Biochemist: The target is an HTH araC/xylS-type domain-containing protein from Enterococcus faecium: MPLSNISLCDLSTFTGFSKYHFIRMFTREKGISPYRFIECTKMTEAKKMLKAGEDLSNITYQLGFGSQSHFTNFFKKYAMVTPKQYSKLYNA

The starting design is a 93-residue minibinder: SLEKEAKEILDYVKKNPIKSEKESKEILKKLKSILNRSSVKDIGEAGKDLLKAKQIAKKDFKKYSSKKEFLELVKIYDKLQDKKYEYYKAAFN

Where do they meet?

Structural biologist: The binder lays its fourth helix, with some of its third, across a largely helical surface. The site runs from the target's Lys30, Ile32 and Phe37, past Cys40, Thr44 and Lys47, to Tyr78, Met80, Tyr86, Leu89 and Tyr90. Every structure and outcome here is computed, and none rests on a binding measurement.

Biochemist: With the starting design as the current lead, what do Q81W and Y85T do in binder helix 4?

Structural biologist: Predicted affinity decreases. Trp81 lies against several target residues and still hydrogen-bonds to Thr44, but loses the glutamine's bonds to Lys47 and the Cys40 backbone. Thr85 only grazes a patch that tyrosine covers, formed by the target's Phe37, Cys40, Thr41 and Thr44. Either loss could be responsible.

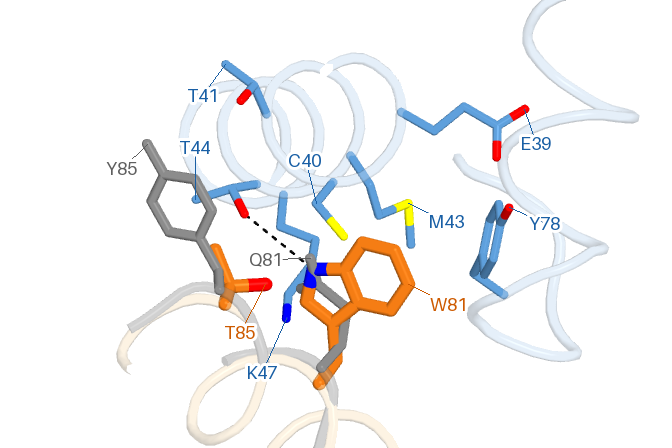
Q81W and Y85T, with old side chains gray, new ones orange, and target residues including Cys40, Thr44 and Lys47 blue. Here and below, any dashes link polar atoms that lie close in one sampled model; the discussion ignores those that don't recur across predictions.

Biochemist: What about Q55N in helix 3 with L71P in helix 4?

Structural biologist: The calculation strongly disfavors them. Position 55 still brushes the target's Lys77, and proline meets the target's Leu89 as leucine does. Contacts shift only modestly elsewhere, so they explain little. Proline lacks a backbone amide hydrogen and may disturb the helix.

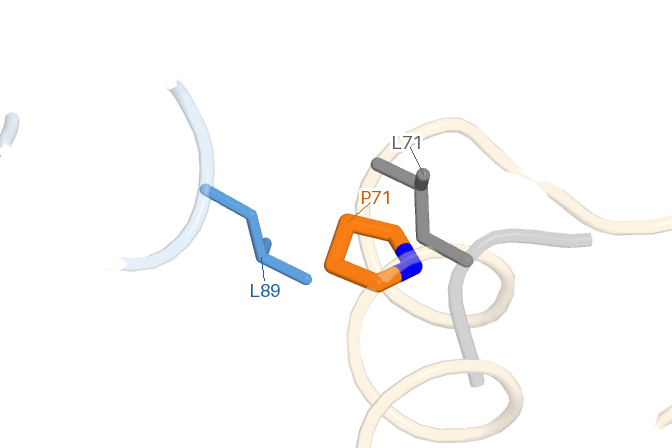
L71P beside the target's Leu89.

Biochemist: And Y77D with D82E, both in helix 4?

Structural biologist: These are expected to hurt. Aspartate gives up the tyrosine's contact with the target's Met80, and Glu82 loses the salt bridge that Asp82 makes with the target's Lys47. The charge at 82 is unchanged, which suggests that side-chain length matters to that bridge.

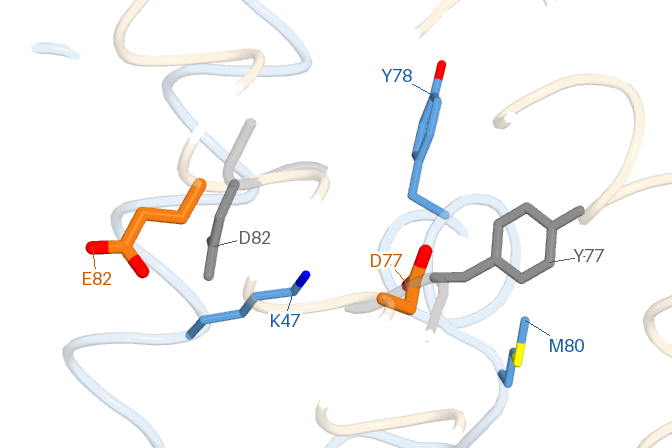
Y77D and D82E with the target's Lys47, Tyr78 and Met80.

Biochemist: How do L73M and Q81L fare in that helix?

Structural biologist: They lower predicted affinity. Methionine preserves the leucine's contact with the target's Met80. Leu81 rests against the target's Tyr78 but cannot reproduce the glutamine's hydrogen bonds to Cys40, Thr44 and Lys47, making it the likelier cause.

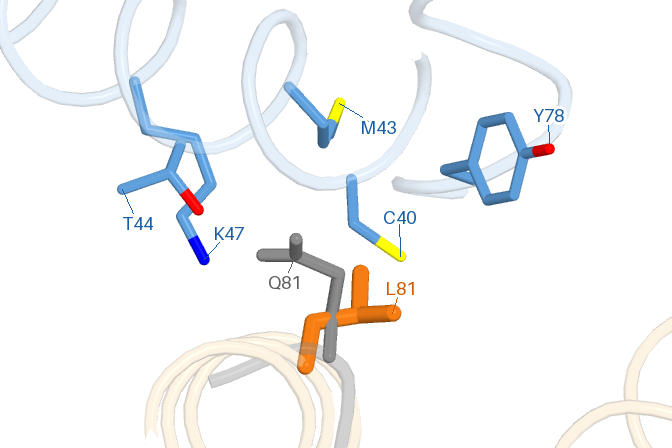
Q81L among the target's Cys40, Thr44, Lys47 and Tyr78.

Biochemist: What happens with K54A in helix 3 and D78Q in helix 4?

Structural biologist: Predicted affinity falls sharply, and the binder cannot be placed reliably. In the current lead, Lys54 touches the target's Met80 and hydrogen-bonds to the backbone of its Lys77 and Tyr78. Binder Asp78 forms a salt bridge with the target's Lys47 and hydrogen-bonds to its Tyr86 and Tyr90. Shortening one side chain and neutralizing the other plausibly undermines both attachments.

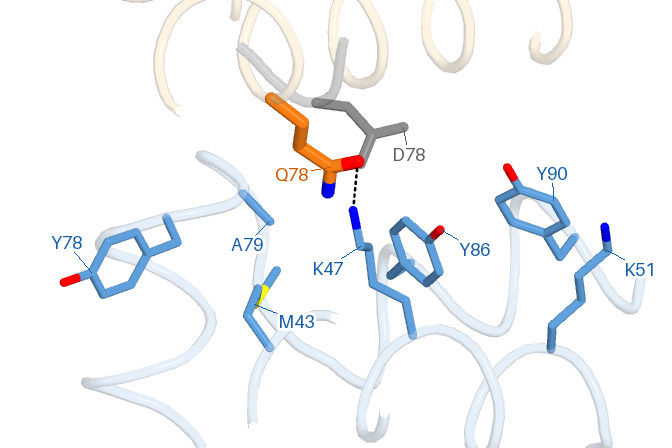
D78Q near the target's Lys47, Tyr86 and Tyr90.

Biochemist: And D78G with Q81D, a helical turn apart?

Structural biologist: This pair is heavily disfavored by the calculation, with no dependable binding arrangement. Glycine removes the carboxylate facing the target's Lys47, Tyr86 and Tyr90, and can loosen a helix. Asp81 is shorter than glutamine, and its charge apparently cannot stand in for the one lost at 78.

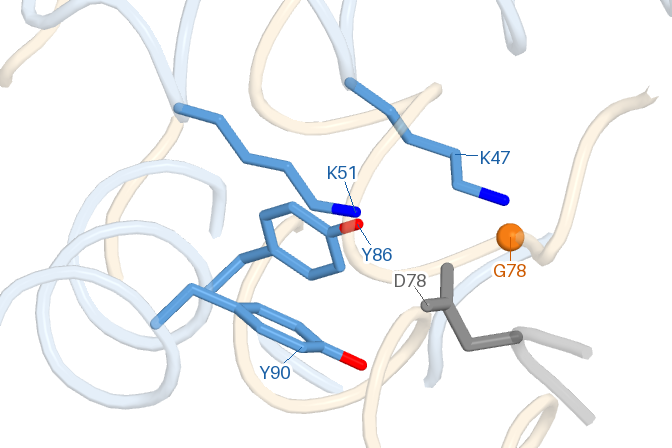
D78G, laid onto the earlier design's pose, with the target's Lys47, Tyr86 and Tyr90.

Biochemist: What comes of Q55G in helix 3 with Y88R in helix 4?

Structural biologist: They are expected to hurt badly, and the new contacts are too uncertain to describe. Binder Tyr88 lies on the target's Ile32 and Phe37, a nonpolar surface that probably suits a ring better than a charged arginine. Binder Gln55 hardly reaches the target, though glycine could destabilize its helix.

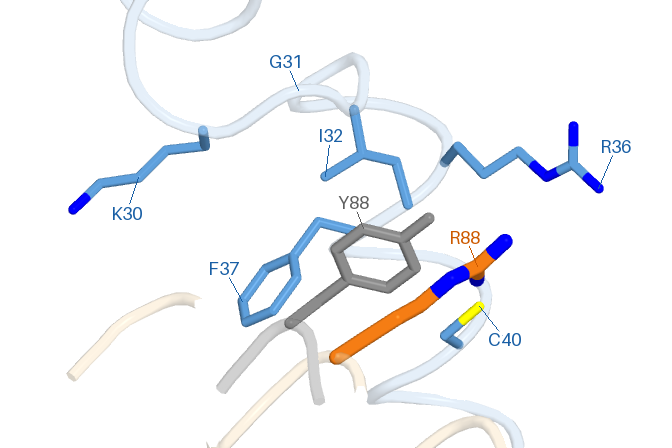
Y88R beside the target's Ile32 and Phe37.

Biochemist: How about K75Y and A91D, far apart along helix 4?

Structural biologist: Predicted affinity drops steeply. Tyr75 trades the lysine's packing against the target's Leu89 for a glancing touch on its Tyr90. Asp91 still meets the target's Lys30, but without the backbone hydrogen bond. Between them, binder Gln81 loses bonds to the target's Cys40 and Thr44, so the helix may sit differently.

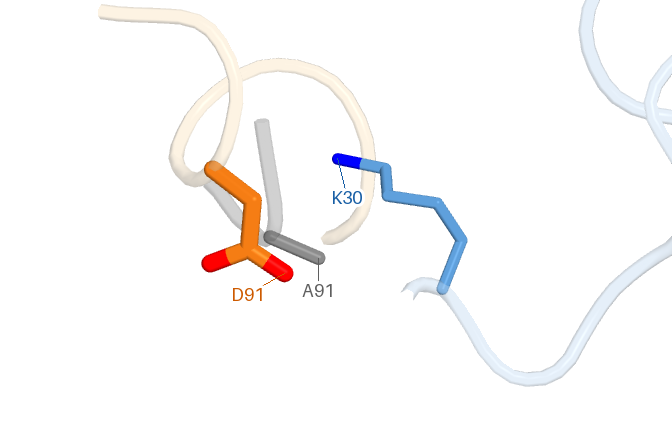
A91D next to the target's Lys30.

Biochemist: What about Y85F and Y88R, on neighboring turns?

Structural biologist: The calculation strongly disfavors them and gives no trustworthy placement. Phe85 keeps the ring that covers the target's Phe37 and Thr41 in the current lead, shedding only the hydroxyl. Both trials containing Arg88 fare alike, which casts suspicion on it, though neither isolates it.

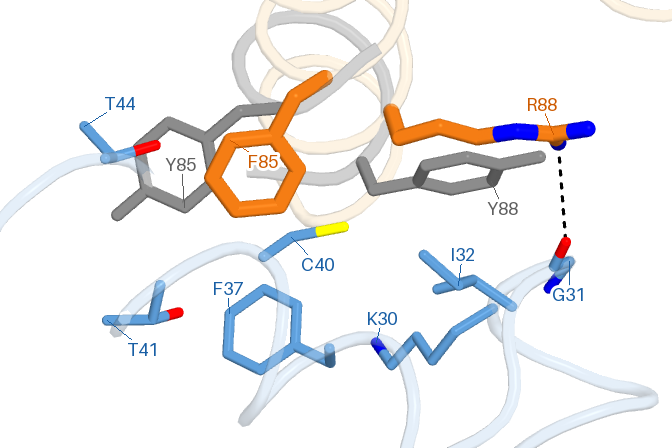
Y85F and Y88R with the target's Ile32, Phe37 and Thr41.

Biochemist: And A91S at the end of helix 4, with F92M in the following loop?

Structural biologist: Predicted affinity increases, and both enter the current lead. Ser91 keeps the backbone hydrogen bond to the target's Lys30 while losing alanine's packing there. Met92, flexible and hydrophobic, meets the target's Phe26, Lys30 and Phe37 just as phenylalanine does. These contacts don't explain the gain.

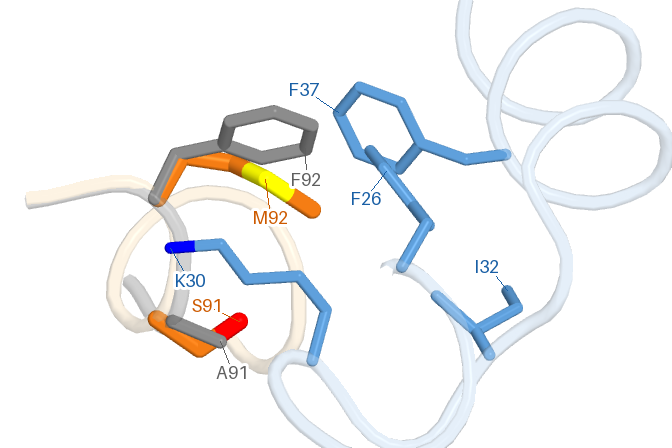
A91S and F92M with the target's Phe26, Lys30 and Phe37.

Biochemist: What do Q81N and Y87K do in helix 4?

Structural biologist: They are expected to hurt greatly. Position 87 has no lasting target contact either way. Asn81 keeps the amide but loses the hydrogen bonds to the target's Cys40, Thr44 and Lys47, and merely skims its Tyr78. Being a methylene shorter, it probably cannot reach.

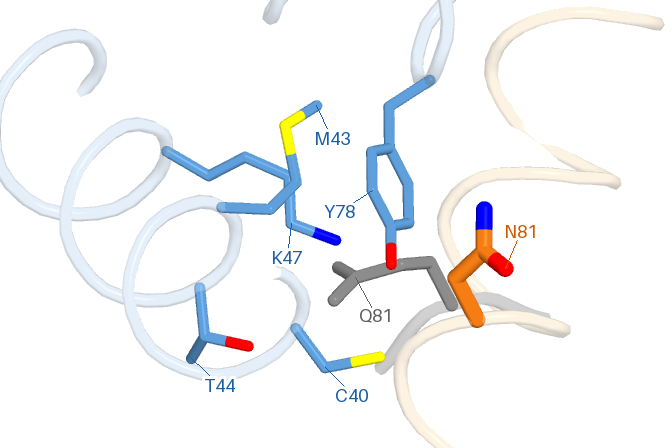
Q81N among the target's Cys40, Thr44, Lys47 and Tyr78.

Biochemist: And F70G with Y85M, in the same helix?

Structural biologist: Predicted affinity decreases greatly, leaving the binder's position unresolved. Binder Phe70 only grazes the target's Met80 and Val81, but glycine there could weaken the fold. Methionine at 85 may cover the target's Phe37 and Thr41 less well than a flat ring.

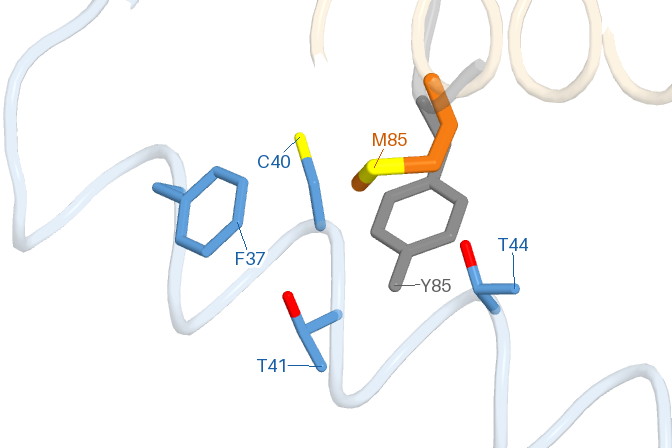
Y85M facing the target's Phe37, Cys40, Thr41 and Thr44.

Biochemist: What about K54I in helix 3 with M92F, which restores the original loop residue?

Structural biologist: The calculation favors them, so the current lead now carries Ile54, Ser91 and Phe92. Isoleucine loses the lysine's bond to the target's Tyr78 backbone but gives its Met80 a nonpolar neighbor. Position 92 keeps the same partners. Binder Gln81 shifts its backbone partner from the target's Cys40 to Tyr78, and binder Tyr85 gains a hydrogen bond to the target's Thr41. That resettling may contribute, but neither substitution is tested alone.

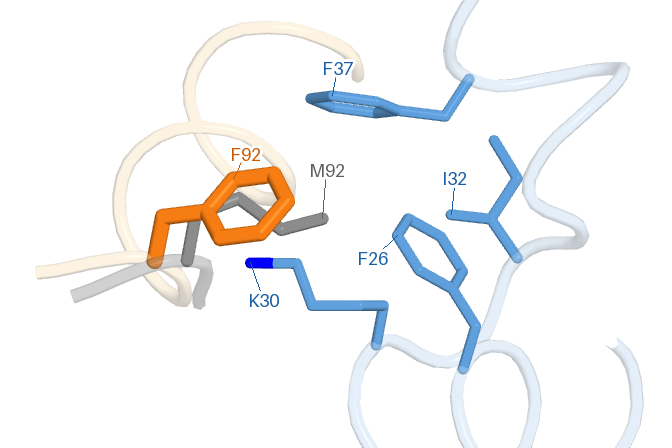
M92F with the target's Phe26, Lys30 and Phe37.

Biochemist: How do L71V and Y88F fare in helix 4?

Structural biologist: They bring a large fall in predicted affinity. Val71 still contacts the target's Leu89. Phe88 holds on to the target's Ile32 but loses Gly31 and Phe37, while binder Tyr85 loses its Phe37 contact and its Thr41 hydrogen bond. The hydroxyl at 88 may help seat this end of the helix.

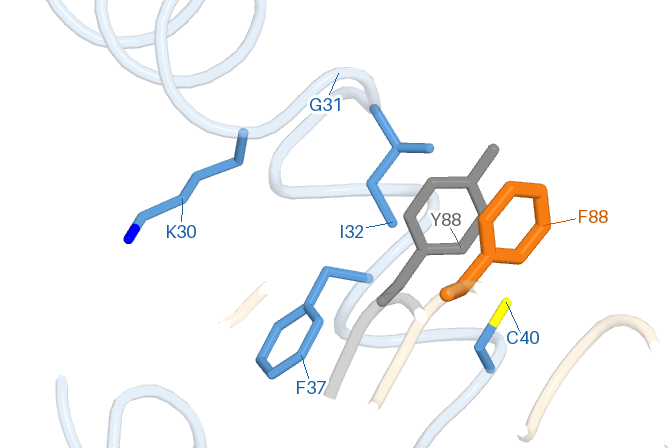
Y88F beside the target's Gly31, Ile32 and Phe37.

Biochemist: And Q81I with Y85H, midway along the interface?

Structural biologist: That combination is strongly disfavored by the calculation. Isoleucine cannot make the glutamine's hydrogen bonds to the target's Lys47 and Tyr78 backbone. His85 touches the target's Cys40 and bonds to Thr44, but leaves Phe37 and Thr41, suggesting that a smaller, more polar ring covers too little.

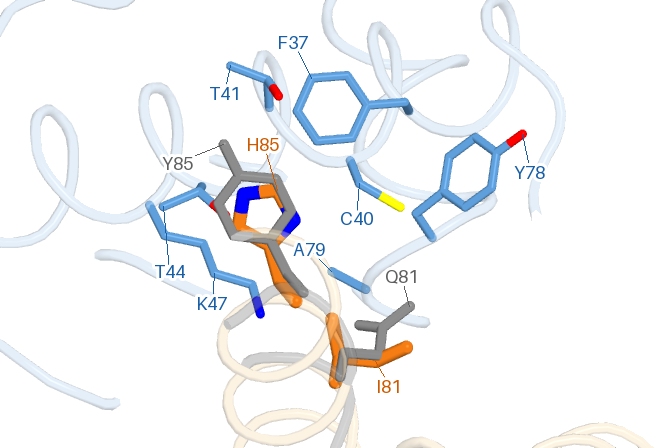
Q81I and Y85H with the target's Phe37, Thr44, Lys47 and Tyr78.

Biochemist: What about L73Q and Y85I, also in helix 4?

Structural biologist: They are expected to hurt severely. Polar Gln73 scarcely reaches the target's Met80, where leucine nestles. Ile85 retains only Cys40 from the tyrosine's target patch, and binder Tyr88 loses the target's Phe37. Thinner packing in both regions is a plausible cause.

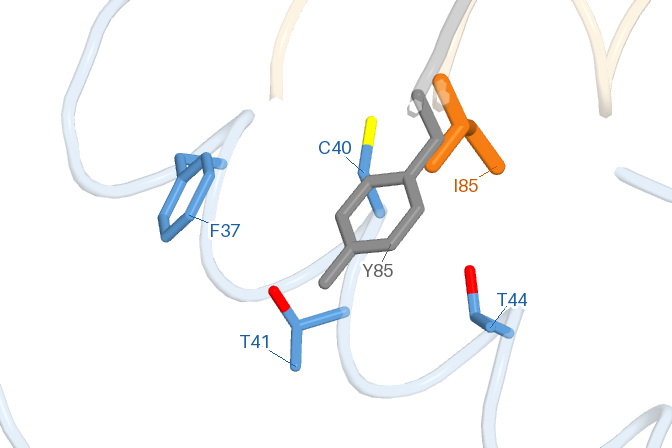
Y85I facing the target's Phe37, Cys40, Thr41 and Thr44.

Biochemist: What do Y77K and K84L do in that helix?

Structural biologist: They are expected to help, and both join the current lead. Binder Lys77 lies against the target's Met80, as tyrosine does, and adds a hydrogen bond to the target's Tyr78 backbone, a role suited to a long carbon chain tipped with an amine. Position 84 has no persistent contact before or after, though leucine may support the helix. Binder Lys48 also gains a bond to the target's Gly31 backbone, which binder Tyr88 stops touching, and binder Lys89 reaches the target's Phe37. The credit cannot be divided.

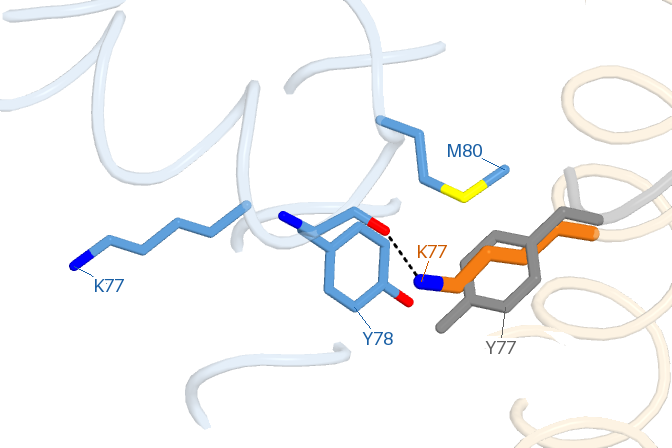
Y77K with the target's Lys77, Tyr78 and Met80.

Biochemist: And K58E in helix 3 with K89R in helix 4?

Structural biologist: Predicted affinity is essentially unchanged, so the current lead stays. Glu58 touches the target's Met80 and Arg89 its Phe37, just as the lysines do. These contacts may depend more on the carbon chains than on their charged tips.

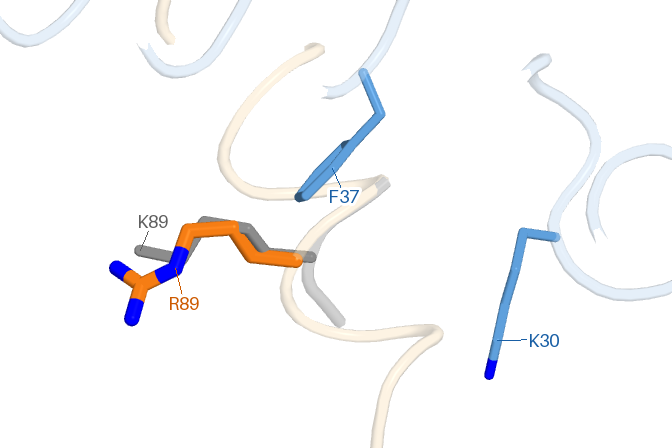
K89R near the target's Lys30 and Phe37.

Biochemist: Which design comes out best overall?

Structural biologist: The one carrying K54I, Y77K, K84L and A91S. The calculation strongly favors it over the start and models its interface with confidence. Its sequence is: SLEKEAKEILDYVKKNPIKSEKESKEILKKLKSILNRSSVKDIGEAGKDLLKAIQIAKKDFKKYSSKKEFLELVKIKDKLQDKLYEYYKASFN

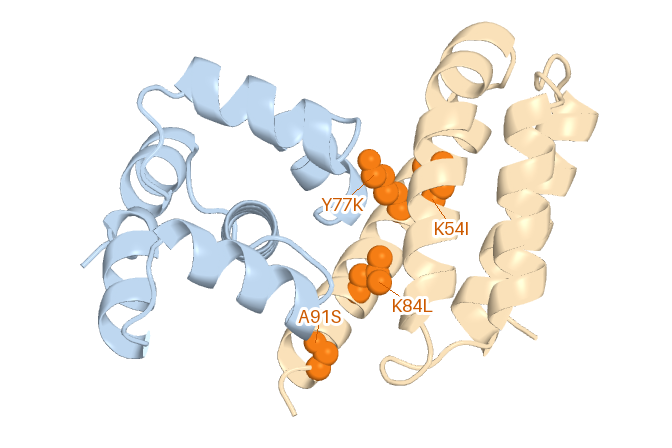
The final complex, with the target pale blue, the binder pale orange, and side chains that differ from the start as orange spheres.

Biochemist: So what does this target want from a binder?

Structural biologist: The predictions favor a polar center flanked by packing, although paired substitutions make each preference an inference. At the center, binder Asp78 and Asp82 pair with the target's Lys47, and Asp78 also bonds to its Tyr86 and Tyr90. Binder Gln81 has the length and polarity to link the target's Lys47 and Tyr78 backbone.

On one flank, they favor tyrosines at binder positions 85 and 88, over the target's Ile32, Phe37 and Thr41, with a small residue at 91 and a hydrophobic one at 92 by the target's Lys30. On the other, binder Ile54, Leu73, Val74 and Lys77 surround the target's Met80, with the lysine also reaching the target backbone, while binder Leu71 and Lys75 cover the target's Leu89.

They disfavor designs that put proline or glycine in the helices, remove the charge at 78, replace Gln81, or exchange either tyrosine at 85 or 88, even for a close chemical relative.